Reshaping a nanobody against a bacterial response regulator

Our target is a response regulator from a bacterial two-component system, and the sequence may cover just one domain of it.

Target sequence: MGNETVHVIIIDDEDMVRINLADFLEDEGYVVSHVKSGEEGLELIKKQAYNVAIVDMRLPGIDGNTFILKACAVQPALKYLIHTGSADYTLPEELKMLGICPASILYKPVQDMDIIKAGVVNLLR

Our binder is a nanobody of 113 residues, numbered sequentially along the chain rather than by an antibody scheme.

Starting nanobody: QVQLVESGGGLVQPGRSLRLSCAASGYSGDIPFMAWYRQAPGKQRELVASIVLDEFPYYADSVKGRFTISRDNGKNTVYLQMNSLKPEDTAVYYCNVQLPDYWGQGTQVTVSS

Folding the sequences together gives this model.
Amino acid sequence: MGNETVHVIIIDDEDMVRINLADFLEDEGYVVSHVKSGEEGLELIKKQAYNVAIVDMRLPGIDGNTFILKACAVQPALKYLIHTGSADYTLPEELKMLGICPASILYKPVQDMDIIKAGVVNLLR
Amino acid sequence: QVQLVESGGGLVQPGRSLRLSCAASGYSGDIPFMAWYRQAPGKQRELVASIVLDEFPYYADSVKGRFTISRDNGKNTVYLQMNSLKPEDTAVYYCNVQLPDYWGQGTQVTVSS
């Protein structure tokens, strides 16, 4: 890593979840962008580089799975942390093929925000 | 063990076309991500085009509308069709796959009068 600053993008349509997460990560020293849809997320990643995307899988428009598949084509180095309220969510085969591990899934609500920070740190190691 | 072999580069005049191909061998199973990068003298290597799962292509703005990435079904071969070539496209073009990350040796494309 030659970059001193870690850039995170959050894709989550639930305002309270998205804003609280962004505030937490900003307090931890990350540069954070956040959007309410996968389409808006794709537009941002075409314009600037990110290190980690935190993705809600249920989104208006394209879902989180489709967002990740398209985003991998745009920024191959981008890493993903899945942040989902679907307690029965399991990784589809397409995402496994792209190297996303079940350990990158965090089920809402996350009891301690430090768990999310640890997830980001682990992805960048 | 995994090898990527690019071909199709050369010297062409502006406005002409070239088709690059990259054959991946020694890879177990289907490759989910294949890409073309390029590096011009004195510049950093940049992503030109990529494709995920034969369905999700991406193109850099500088080549969008002129270049097309494609793959053979059932083969680990990726192509880059380069139309309306410009001197700015002059570079070494590299094939890349990920998971794990492998790079070809590169093929020179020179667009010059």

The site is largely helical. One stretch of the target offers L69, K70, C72, A73 and V74, another offers E94, M97 and L98, and nearby lie the loop residues P76, L78 and I100 and the strand residue Y80. Every structure and binding effect here is a computer prediction, with no laboratory measurement behind it.

Each step makes several swaps in the best design so far. Swaps always refer to the nanobody, whose positions 28 to 33 lie in CDR1, 50 to 58 in CDR2, and 98 to 101 in CDR3.

Step 1. We begin with L53M+E55R+F56Y+L99R. L53 rests against target E94 and M97, F56 against target L69 and K70, and L99 against target L98 and G99, while E55 has no steady partner. Predicted affinity rises, and this becomes the best design so far. R55 forms a salt bridge with target E94, and R99 hydrogen-bonds to the backbone of target P76 and L98. M53 also reaches target L98, and Y56 keeps the old ring's contacts. The arginines are the likeliest explanation, since one pairs with an acid and the other suits backbone carbonyls, but we cannot divide the credit.

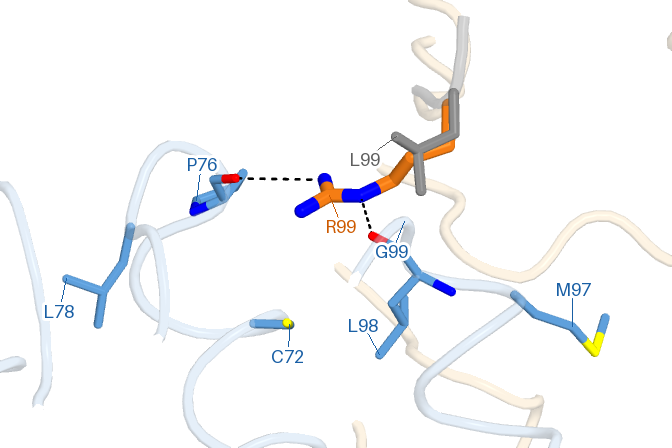
L99R with target C72, P76, L78, M97, L98 and G99, showing the old side chain in gray, the new one in orange and the target in blue. Throughout, dashed lines are the polar contacts of just the one model drawn; the text follows the consensus of the predictions, so the two can differ.

Step 2. Next comes D30T+P32G+Q98M+D101L. P32 lies against target M97, which D30 only grazes; Q98 brushes target P76, and D101 has no lasting contact. The model finds the set harmless but no real help, so we leave it behind. T30 and M98 settle more closely against those same partners, and R99 gains a backbone hydrogen bond to target L78. But G32, with no side chain, only skims target M97 and L98, and L101 finds no partner. Small gains and losses may cancel.

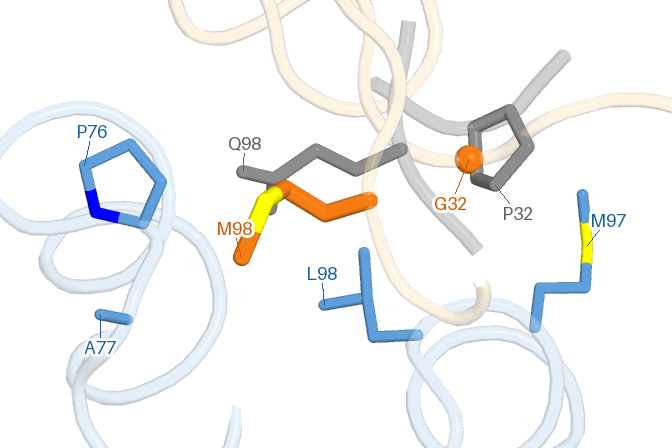
P32G and Q98M with target P76, A77, M97 and L98.

Step 3. Now take S50N+Y58R. S50 hydrogen-bonds to the backbone of target A73, and Y58 covers target A73 and V74. The predicted loss is large, and we discard the pair. The model can no longer place the nanobody with confidence, so there are no new contacts to read. Asparagine may be too big for the serine's place, and arginine may be a poor cover for a small nonpolar patch. Either could be responsible.

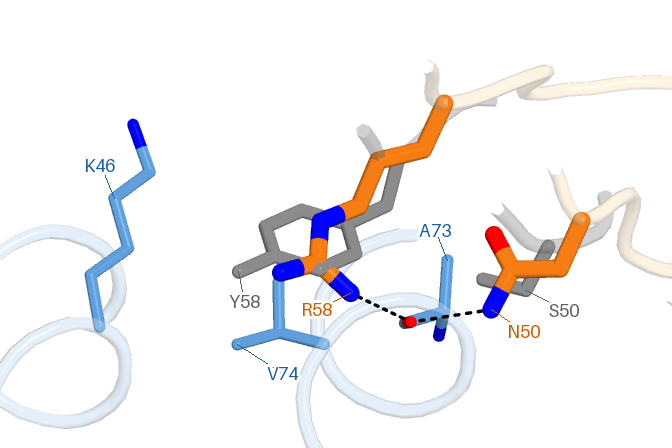
Y58R and S50N with target K46, A73 and V74.

Step 4. In D30T+D54G+P57I, the old residues hardly engage the target: D30 brushes target M97, and D54 and P57 have no steady contact. The variant is more likely to bind, by the model, and we carry it forward. T30 still only grazes M97, G54 has no partner, and I57 lightly touches target A73. These contacts do not explain the gain. Perhaps shedding negative charge helps against an acidic protein, or CDR2 settles more easily.

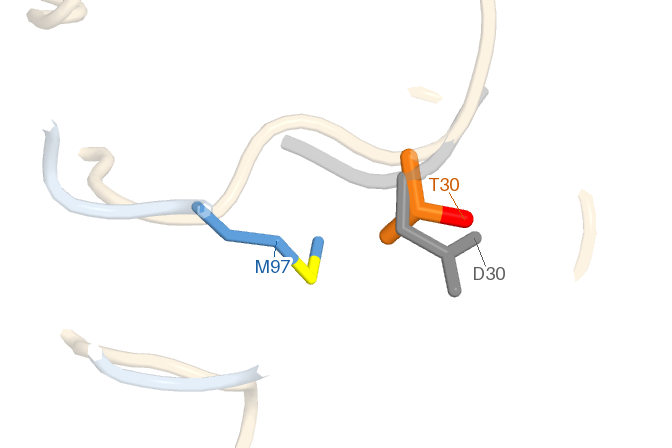
D30T with target M97.

Step 5. We try S28G+P32A+M53L+Q98V. S28 has no regular partner, P32 sits against target M97 and L98, M53 meets target E94 and M97, and Q98 brushes target P76. Predicted affinity falls, and we keep the design from step 4. G28 stays out of contact, L53 keeps the methionine's partners, and V98 leans on P76. However, A32 holds only M97, and R99 loses its hydrogen bond to target L98. A looser hold around L98 may be the cost, though we cannot assign it to one swap.

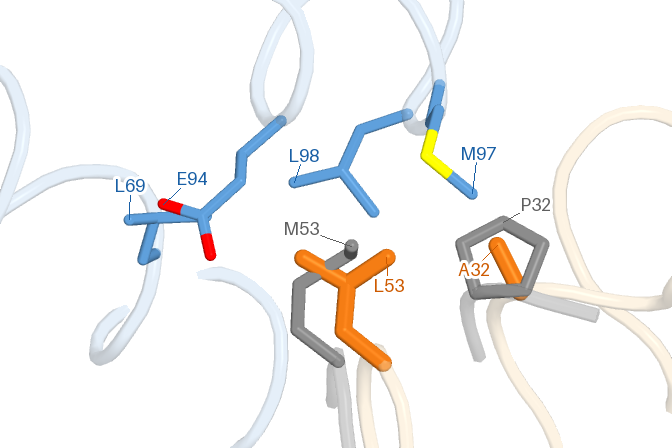
M53L and P32A with target L69, E94, M97 and L98.

Step 6. M53L+Y56F+Q98M+R99L restores three starting residues and changes Q98, which skims target P76. Going in, M53 meets target E94 and M97, Y56 meets target L69 and K70, and R99 both touches target L98 and hydrogen-bonds to its backbone. The set is predicted to be harmful and is dropped. L53 and F56 keep the same partners, and M98 rests on P76. L99 lies against target L98 and G99, but its side chain cannot make a hydrogen bond. That missing bond is the most visible candidate for the loss.

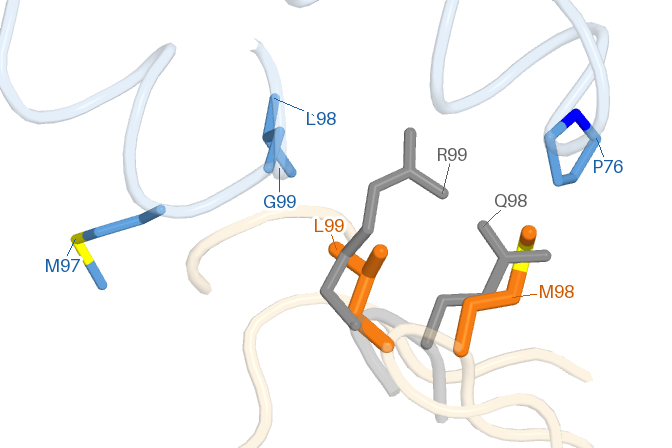
R99L and Q98M with target P76, M97, L98 and G99.

Step 7. Consider R55S+I57V. R55 makes the salt bridge with target E94, and I57 just reaches target A73. The result is a predicted loss, so neither swap stays. V57 touches A73 as lightly as before, while S55 has no steady contact, and a new hydrogen bond from R99 to the backbone of target L78 does not compensate. With so little changed at 57, the lost charge pair is the probable cause.

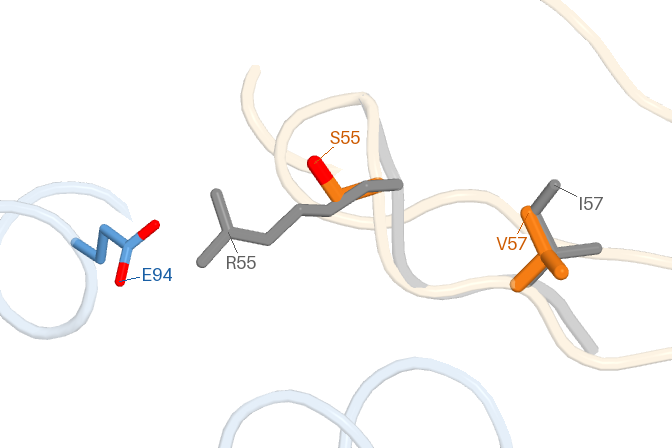
R55S and I57V with target E94.

Step 8. We turn to F33L+V52W. F33 lies against target P76, and V52 nestles among target C72, A73 and L98. By the model, this variant is much less likely to bind, and we set it aside. No reliable bound arrangement emerges. Tryptophan probably overfills a space that suits valine, and leucine gives up the flat aromatic face that fits well against a proline.

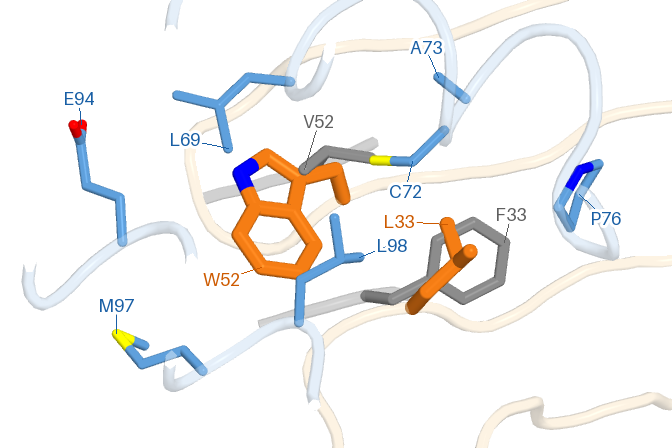
V52W and F33L with target L69, C72, A73, P76, E94, M97 and L98.

Step 9. The swaps are R55T+Y58R+R99E. R55 pairs with target E94, Y58 covers target A73 and V74, and R99 hydrogen-bonds to the backbone of target L98. Predicted affinity falls steeply, leaving the best design so far unchanged. The model cannot settle on a complex. Threonine cannot form the salt bridge, glutamate cannot normally donate a hydrogen bond to a carbonyl, and the ring at 58 is gone, so several causes are plausible.

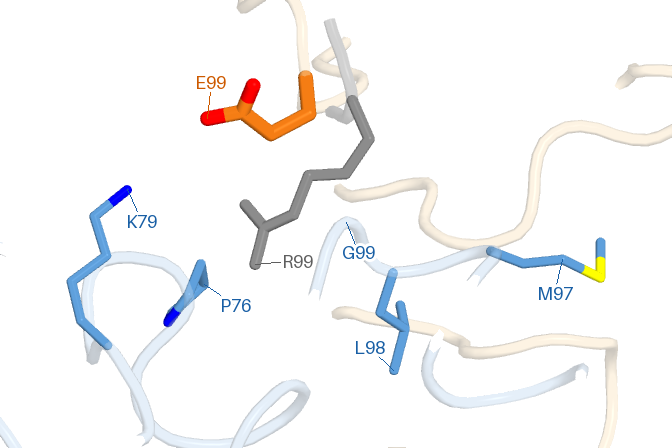
R99E, with the variant laid onto the earlier design's pose, beside target P76, K79, M97, L98 and G99.

Step 10. Now we try S50D+Y56E+Y58F+Q98H. S50 hydrogen-bonds to target A73, Y56 rests on target L69 and K70, Y58 lies over target A73 and V74, and Q98 grazes target P76. The model rates this as very harmful, and we keep none of it. The binding position becomes uncertain. Aspartate may bury a charge against the A73 backbone, and glutamate at 56, although it could pair with K70, would cover L69 poorly. The milder Y58F cannot be judged in this company.

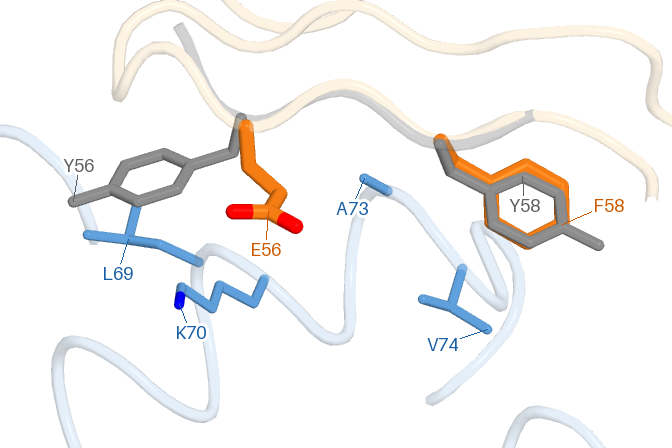
Y56E and Y58F, with the variant laid onto the earlier design's pose, beside target L69, K70, A73 and V74.

Step 11. Next is T30S+V52W+M53D+I57D. T30 skims target M97 and I57 skims target A73, while V52 sits among target C72, A73 and L98, and M53 against target E94 and M97. A large predicted loss follows, and the variant is discarded. We get no trustworthy picture of its contacts. The tryptophan is again a suspect for crowding, and aspartate at 53 would bring a negative charge close to target E94.

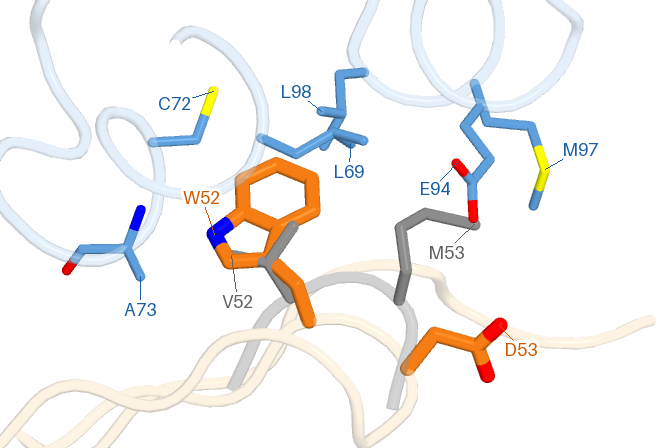
V52W and M53D, with the variant laid onto the earlier design's pose, beside target L69, C72, A73, E94, M97 and L98.

Step 12. P32A+P100G replaces two prolines. P32 lies against target M97 and L98, and P100 has no steady contact. The pair is predicted to be helpful and gives us a new best design so far. A32 keeps both partners, and G100 has none, but its CDR3 neighbors shift. Q98 now hydrogen-bonds to the backbone of target M97, and R99 trades its packing against target L98 for target C72 and P76. Glycine may free the loop to fit more closely. P32A also appeared in the loss at step 5, which points toward P100G without isolating it.

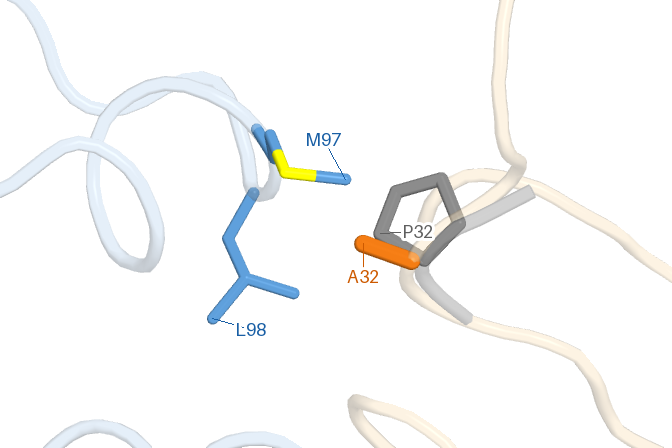
P32A with target M97 and L98.

Step 13. We make F33H+S50V+R55S+Y56D. F33 rests on target P76, S50 hydrogen-bonds to target A73, R55 pairs with target E94, and Y56 lies along target L69 and K70. The variant is far less likely to bind, by the model, so we stay with step 12. Its placement is too uncertain to inspect. Chemically, valine lacks the hydroxyl, serine lacks the charge, and histidine and aspartate are more polar than the rings they replace, so the damage may well be shared.

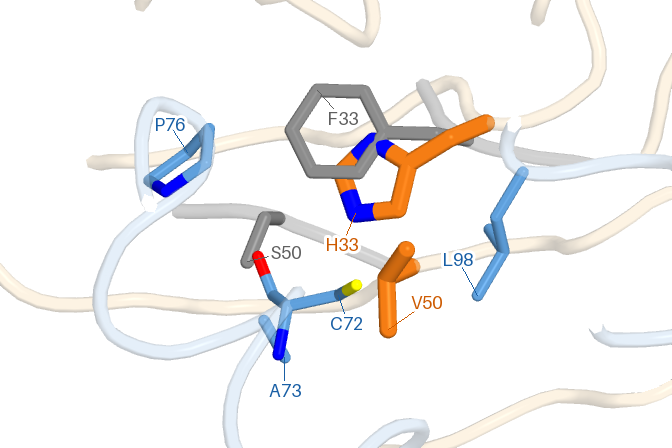
F33H and S50V with target C72, A73, P76 and L98.

Step 14. Then comes S50Y+R55W+Y56F, changing the residues that meet target A73, target E94, and target L69 and K70, respectively. Predicted affinity drops sharply, and the swaps are not kept. The model finds no convincing way to seat the nanobody. Earlier designs held their place with phenylalanine at 56, so suspicion falls on the bulky tyrosine at 50 and on the tryptophan, which cannot form the salt bridge.

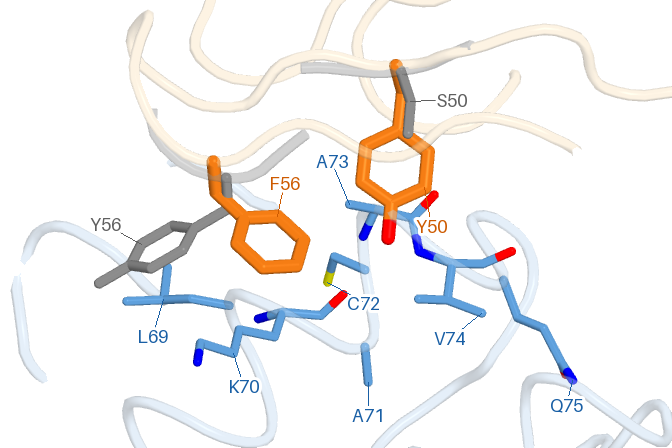
S50Y and Y56F, with the variant laid onto the earlier design's pose, beside target L69, K70, A71, C72, A73, V74 and Q75.

Step 15. Q98Y+R99N changes CDR3. Q98 hydrogen-bonds to the backbone of target M97, while R99 lies against target C72 and P76 and hydrogen-bonds to the backbone of target P76, L78 and L98. We see a predicted loss and pass over this pair. Y98 has no lasting contact, and N99 only rests against P76. Asparagine can donate hydrogen bonds, but it is probably too short to reach the arginine's partners.

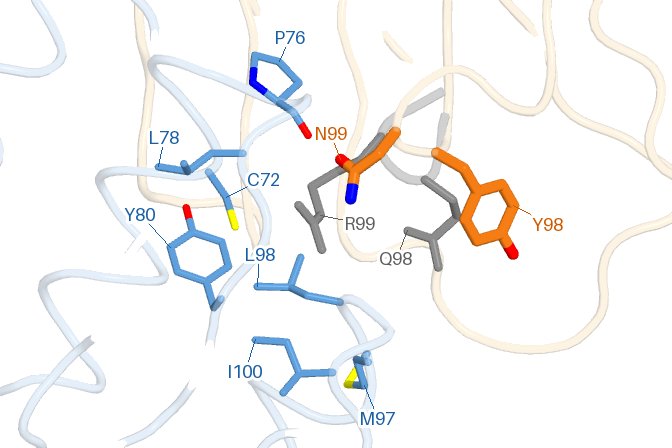
R99N and Q98Y with target C72, P76, L78, Y80, M97, L98 and I100.

Step 16. Take T30W+A32F+S50M+M53N. T30, A32 and M53 all touch target M97, with A32 also meeting target L98 and M53 target E94; S50 hydrogen-bonds to target A73. The set is predicted to be severely harmful, and we reject it. No dependable complex is found. Three small residues become large ones, which may hold the surfaces apart, and asparagine offers M97 less nonpolar surface than methionine does.

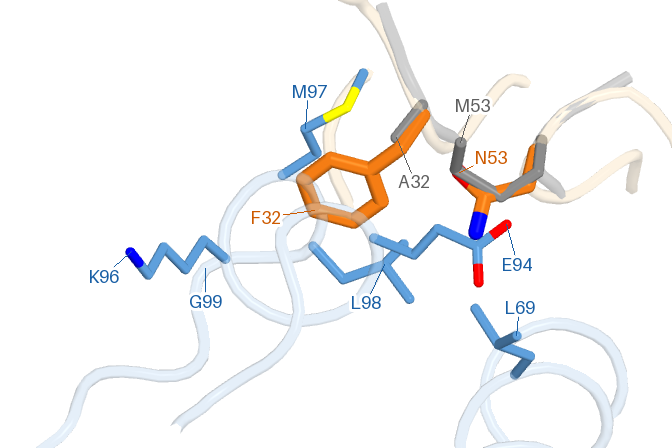
A32F and M53N, with the variant laid onto the earlier design's pose, beside target L69, E94, K96, M97, L98 and G99.

The overall best is the design from step 12, carrying D30T+P32A+L53M+D54G+E55R+F56Y+P57I+L99R+P100G. By the model, it is far more likely to bind than the starting nanobody, and its interface is predicted with confidence.

Final nanobody: QVQLVESGGGLVQPGRSLRLSCAASGYSGTIAFMAWYRQAPGKQRELVASIVMGRYIYYADSVKGRFTISRDNGKNTVYLQMNSLKPEDTAVYYCNVQRGDYWGQGTQVTVSS

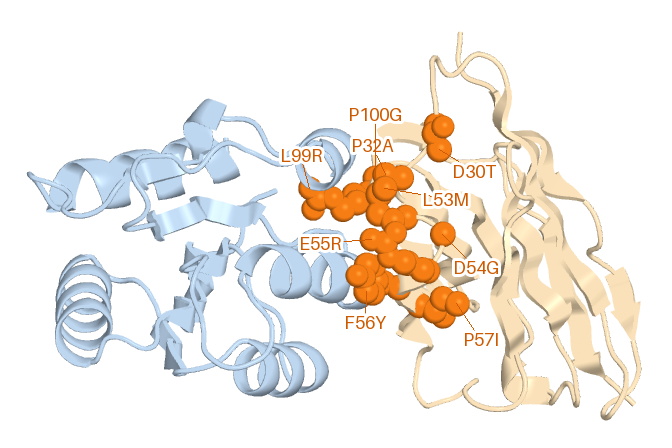
The whole final complex, with the target in pale blue, the binder in pale orange and the side chains that differ from the start as orange spheres.

So what does this target want? The predictions favor a close-fitting nonpolar center with well-placed polar contacts. On the nanobody, they favor small S50 bonding to the backbone of target A73, with compact V52 among target C72, A73 and L98. Around these, F33 and framework L47 meet target P76, Y56 lies along target L69 and K70, and Y58 covers target A73 and V74. T30, A32 and M53 gather around target M97.

The predictions also favor arginine at 55, to pair with target E94, and arginine at 99, long enough to reach the backbone of target P76, L78 and L98. Q98 adds a hydrogen bond to the backbone of target M97, perhaps helped by a flexible G100.

They weigh against replacing either arginine, adding bulk at 50 or 52, giving up the rings at 33, 56 and 58, or putting acids on the contact face. Because the swaps always came in groups, these are patterns across variants, and no single position has been tested alone.